Target, the flagellar biosynthesis repressor FlbT from Alphaproteobacteria: MQIHLKRGEKIYLNGAVVRVDRRTSLEFLNDVDFLLENHVIQAEEANTPLKQLYFVVQTMLIDPANSGITLELFKHLLCRTSDALDSRELLTALEGASRKVSEGRYFDALRLLRGAFGLEKQLMEARGANEGMAS

Starting nanobody, numbered sequentially along its chain: QVQLVESGGGLVQPGGSLRLSCAASGFHLIFHYLIWVRQAPGKGPEWIAYIFGDASTNRDDSTKGRFTISRDNAKNTLYLQMTSLKPEDTALYYCARLNPIPDSSNYRGPGTQVTVSS

Every structure and every effect on binding here is computed, resting on a prediction model's judgment of the interface rather than on measurement.

## Step 1: Positions 31 and 50

We begin with Phe31→Trp in CDR1 and Tyr50→Asp in CDR2, and the pair underperforms the starting design in silico. Phe31 only grazes the target, but Tyr50 rests on FlbT's helical Leu73 and Leu77 and hydrogen-bonds to its Arg80. The variant has no reliable pose, so we can only suspect that aspartate poorly replaces a ring lying on leucines.

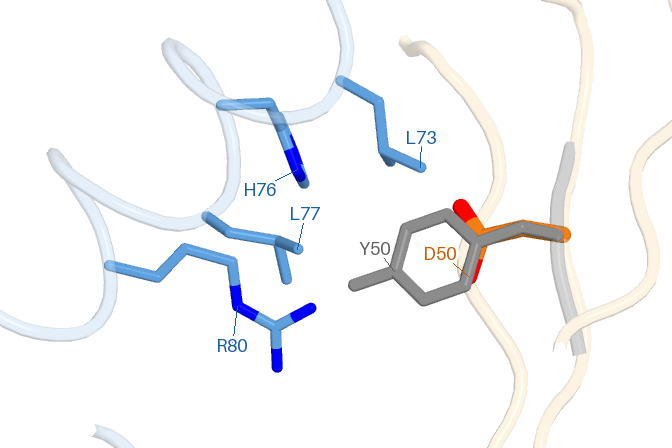
Tyr50→Asp overlaid on the earlier pose, with the old side chain gray, the new one orange, and target Leu73, His76, Leu77 and Arg80 blue. These views use one predicted model apiece and draw its polar contacts as dashes; the description keeps to bonds found in a majority of the models.

## Step 2: Position 101

Ile101→Tyr, in CDR3, performs about like the start. Isoleucine sits against the target's Val40 and Gln42, while tyrosine keeps Val40 and trades Gln42 for Tyr12. Even with some added CDR2 packing, the exchange looks even, and isoleucine stays.

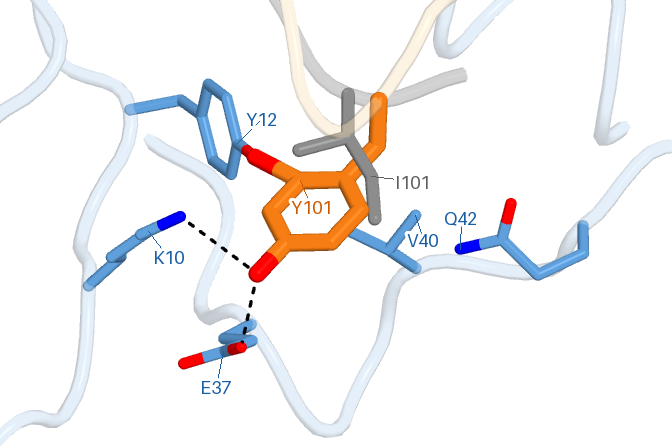
Ile101→Tyr beside target Tyr12, Val40 and Gln42.

## Step 3: Positions 52 and 102

With Phe52→Asp in CDR2 and Pro102→Asp in CDR3, the design underperforms in silico. Phe52 brushes FlbT's Ala46, and Pro102 lies on its strand residues Tyr12 and Val17. The variant cannot be placed confidently. Charge may suit these largely nonpolar spots poorly, but we cannot separate the substitutions.

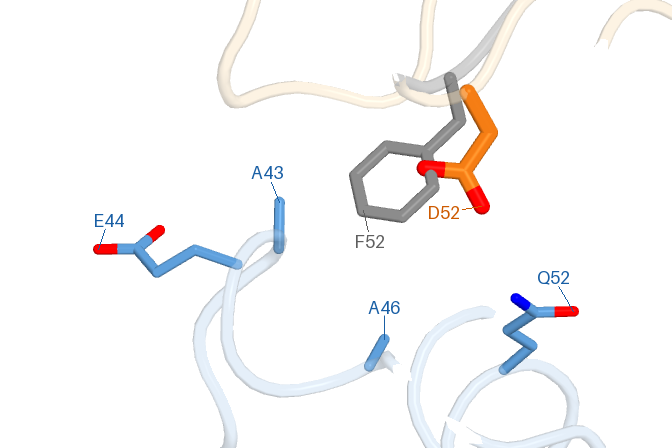
Phe52→Asp overlaid on the earlier pose, near target Ala43, Ala46 and Gln52.

## Step 4: Position 31

Phe31→Ser outperforms the start in silico and becomes the running best. Both side chains merely skim the target's Ala43 and Glu44, so the contacts don't explain the gain. Perhaps a small polar residue is more comfortable here than a mostly idle ring.

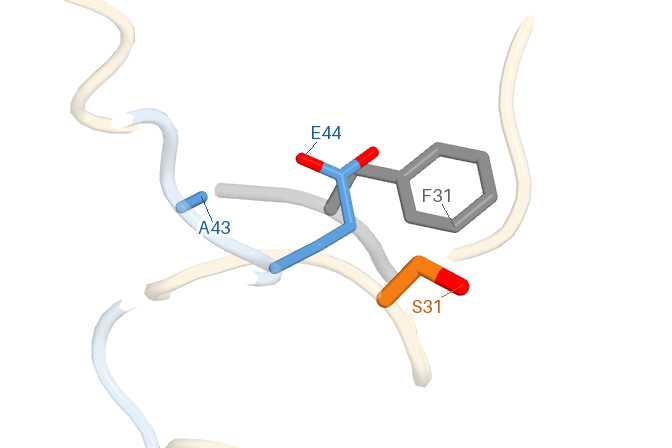
Phe31→Ser beside target Ala43 and Glu44.

## Step 5: Position 57

Next, Thr57→Gly in CDR2 outperforms the running best computationally and is carried forward. Threonine leans on FlbT's His76 and hydrogen-bonds to its Arg80, whereas glycine hardly reaches Arg80. Why would less contact help? The extra room or backbone freedom may let neighboring residues settle.

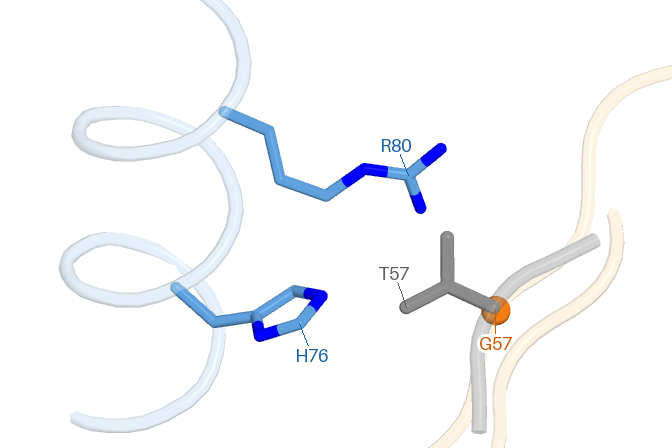
Thr57→Gly with target His76 and Arg80.

## Step 6: Positions 52 and 98

Phe52→Arg, paired with Leu98→Val in CDR3, underperforms badly in silico. In the running best, Phe52 covers the target's Ala43 and Ala46, and Leu98 meets its Thr59. No dependable pose emerges for the variant. Either a charge against the alanines or valine's shorter reach could be responsible.

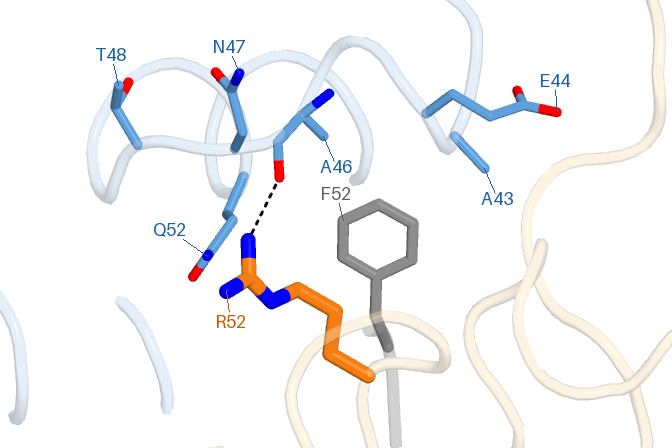
Phe52→Arg near target Ala43, Ala46 and Gln52.

## Step 7: Positions 98 and 100

The CDR3 substitutions Leu98→Trp and Pro100→Lys underperform by a wide computed margin. Tryptophan keeps leucine's contact with target Thr59, while lysine exchanges proline's packing on target Phe55 for a salt bridge to Glu44. Other contacts appear, but framework Val37 loses FlbT's Ile69. A new salt bridge, then, is no guarantee of a better interface.

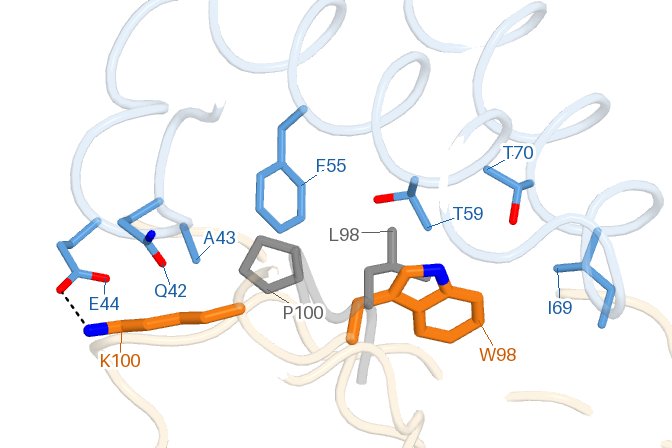
Leu98→Trp and Pro100→Lys with target Glu44, Phe55 and Thr59.

## Step 8: Positions 50 and 102

Combine Tyr50→Asn with Pro102→Ala, and the design heavily underperforms in silico. Asparagine retains target Leu73 but loses Leu77 and the Arg80 hydrogen bond. Alanine only grazes FlbT's Tyr12 and Val17, where proline packs. Both patches thin out, and either may account for the drop.

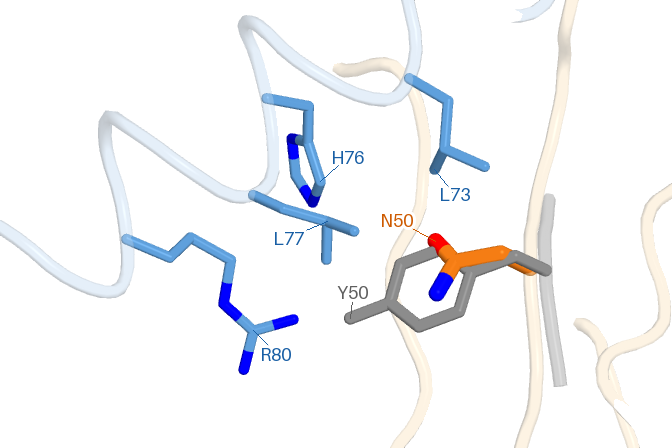
Tyr50→Asn facing target Leu73, Leu77 and Arg80.

## Step 9: Positions 33 and 35

In CDR1, Tyr33→Trp with Ile35→Arg greatly underperforms in the prediction. Tyr33 rests on the target's Phe55 and Val56, and Ile35 lightly touches its Ile69 and Leu73. With no trustworthy pose for the variant, we can only infer that this hydrophobic surface resists the bulk, the charge or both.

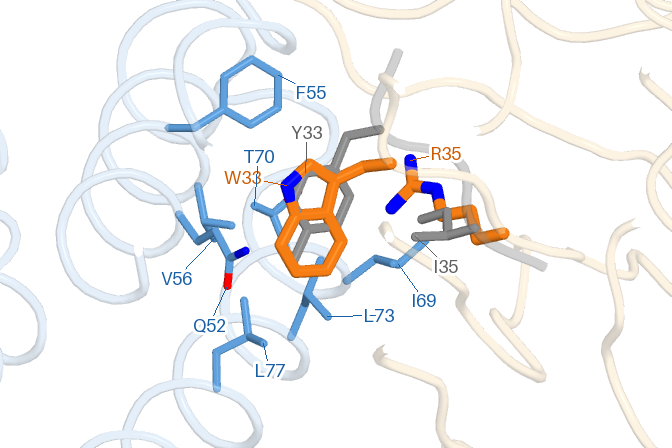
Tyr33→Trp and Ile35→Arg near target Phe55, Val56, Ile69 and Leu73.

## Step 10: Position 98

Leu98→Ala, on its own, underperforms sharply in silico. Leucine lies against target Thr59, and with alanine the model finds no convincing placement. That modest contact seems to understate leucine's role, which may include filling space or supporting CDR3.

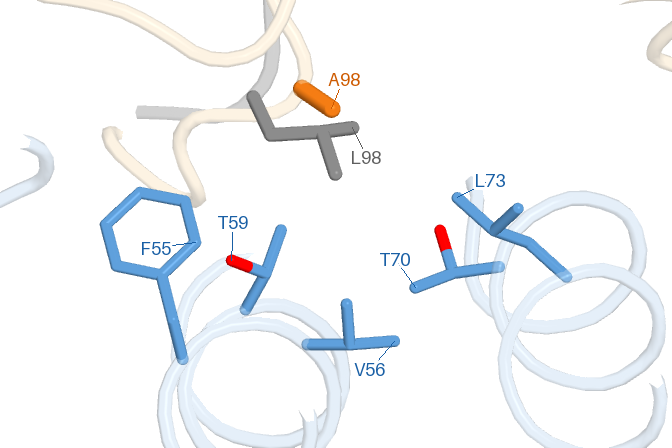
Leu98→Ala overlaid on the earlier pose, near target Phe55, Thr59 and Leu73.

## Step 11: Positions 33 and 55

Tyr33→Phe and CDR2's Ala55→Thr together outperform the running best in silico, and both are kept. Without its hydroxyl, the ring holds target Phe55 and Val56 and adds Leu73 and Leu77. The binder's Ile35, Tyr50 and Phe52 gain packing too. Threonine, like alanine, scarcely meets target Gln52. The contacts suggest a snugger hydrophobic fit at position 33, though neither substitution is tested alone.

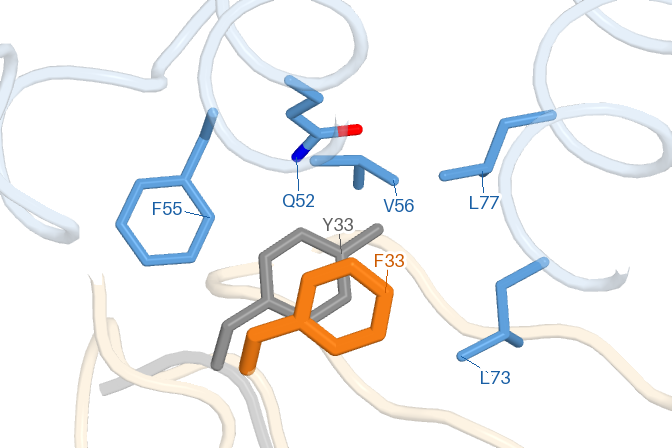
Tyr33→Phe among target Phe55, Val56, Leu73 and Leu77.

## Step 12: Position 100

Pro100→Ser leaves the prediction essentially level. Proline contacts FlbT's Phe55 and Gln58, while serine keeps only Phe55, suggesting that the Gln58 contact is dispensable. The running best retains proline.

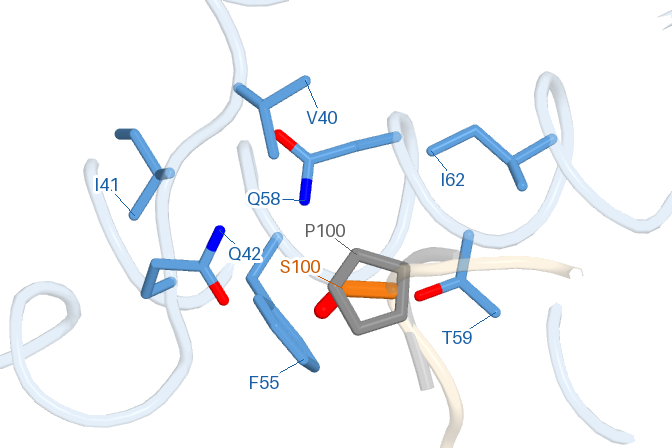
Pro100→Ser beside target Phe55 and Gln58.

## Step 13: Position 50

Tyr50→Lys underperforms severely in silico. Lysine still reaches the target's Leu73 and Leu77, but loses His76 and replaces the Arg80 hydrogen bond with a nearby positive charge. The backbone of binder Ser56 loses its bond to that arginine too. Repulsion is a likely contributor.

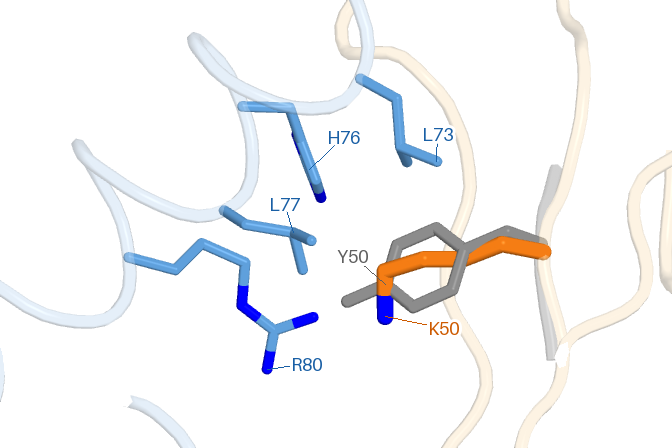
Tyr50→Lys facing target Leu73, His76, Leu77 and Arg80.

## Step 14: Position 98

With Leu98→Glu, the design underperforms computationally. Leucine now only skims FlbT's Phe55, Thr59, Thr70 and Leu73. Glutamate skims all but Leu73, and binder Pro100 loses target Gln58. The contacts change little, so the cost may come from putting a charge in fairly nonpolar surroundings.

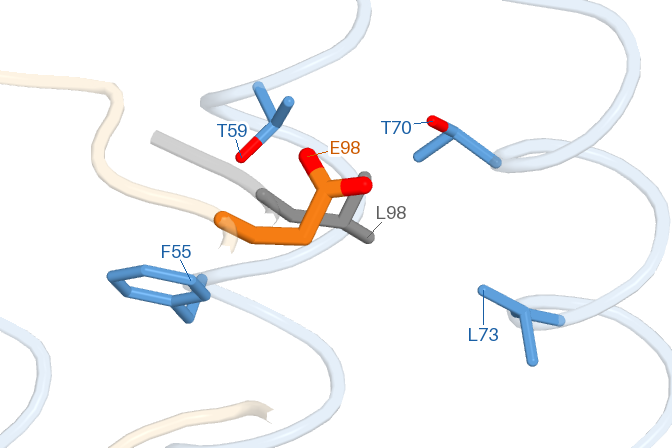
Leu98→Glu near target Phe55, Thr59, Thr70 and Leu73.

## Step 15: Positions 55 and 57

Thr55→Gln plus Gly57→Ile underperforms by a long way in silico. Position 55 remains barely engaged. Isoleucine presses on the target's His76 and Arg80, while binder Tyr50 and Ser56 lose their hydrogen bonds to that arginine. Crowding would fit glycine's earlier gain, although glutamine may contribute.

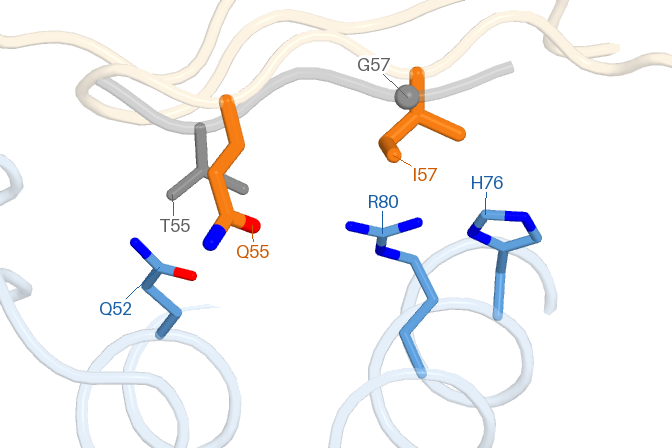
Thr55→Gln and Gly57→Ile with target Gln52, His76 and Arg80.

## Step 16: Position 102

In silico, Pro102→Phe underperforms the running best. The ring keeps target Tyr12 and Val17 and swaps Ile62 for Lys10, Glu37 and Val40, while binder Ile35 comes off target Leu73. Accommodating this bulk may disturb the fit elsewhere.

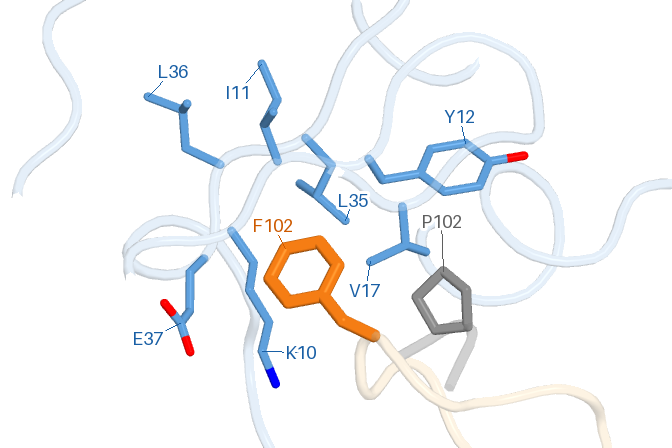
Pro102→Phe, with the old binder overlaid on the new pose, near target Lys10, Tyr12, Val17 and Glu37.

## Step 17: Position 52

Phe52→Tyr roughly ties the running best in silico and is not adopted. Tyrosine still covers FlbT's Ala43 and Ala46 and adds hydrogen bonds to their backbone, but gives up packing on its Gln52 and Phe55 and a backbone bond to Gln52. Gains and losses apparently cancel.

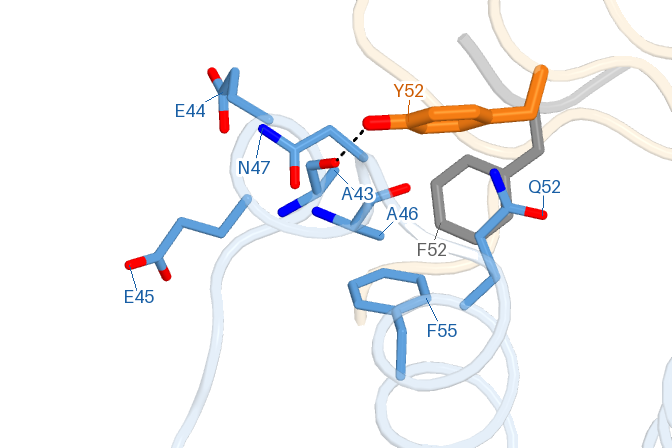
Phe52→Tyr beside target Ala43, Ala46, Gln52 and Phe55.

## The resulting design

The overall best carries Phe31→Ser, Tyr33→Phe, Ala55→Thr and Thr57→Gly. It far outperforms the start in silico, and its predicted interface is moderately confident.

Final sequence: QVQLVESGGGLVQPGGSLRLSCAASGFHLISHFLIWVRQAPGKGPEWIAYIFGDTSGNRDDSTKGRFTISRDNAKNTLYLQMTSLKPEDTALYYCARLNPIPDSSNYRGPGTQVTVSS

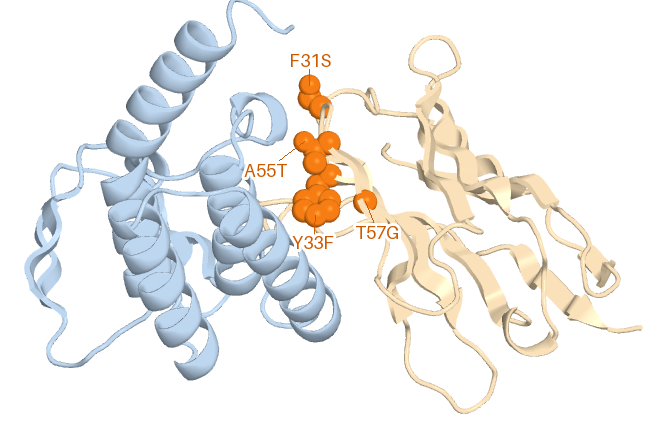
The final complex, with FlbT pale blue, the nanobody pale orange, and side chains that differ from the start as orange spheres.

So what does FlbT want? The predictions favor hydrophobic packing across its helices. The binder's Phe33 spans target Phe55, Val56, Leu73 and Leu77, while framework Val37, Pro45 and Trp47 gather around target Ile69. Binder Tyr50 combines a ring for the leucines with a hydrogen bond to target Arg80, which the binder's Ser56 backbone also engages.

Elsewhere on the binder, they favor small residues at 31 and 57, phenylalanine or tyrosine at 52, leucine at 98 despite its light contacts, and compact proline at 102 against the target's strands. Positions 100 and 101 allow some variation.

They argue against positive charge beside target Arg80, shrinking or charging binder Leu98, and a large ring at 102. More tentatively, since the evidence comes from paired substitutions, they disfavor bulk at 57 and charge at 35, 52 or 102.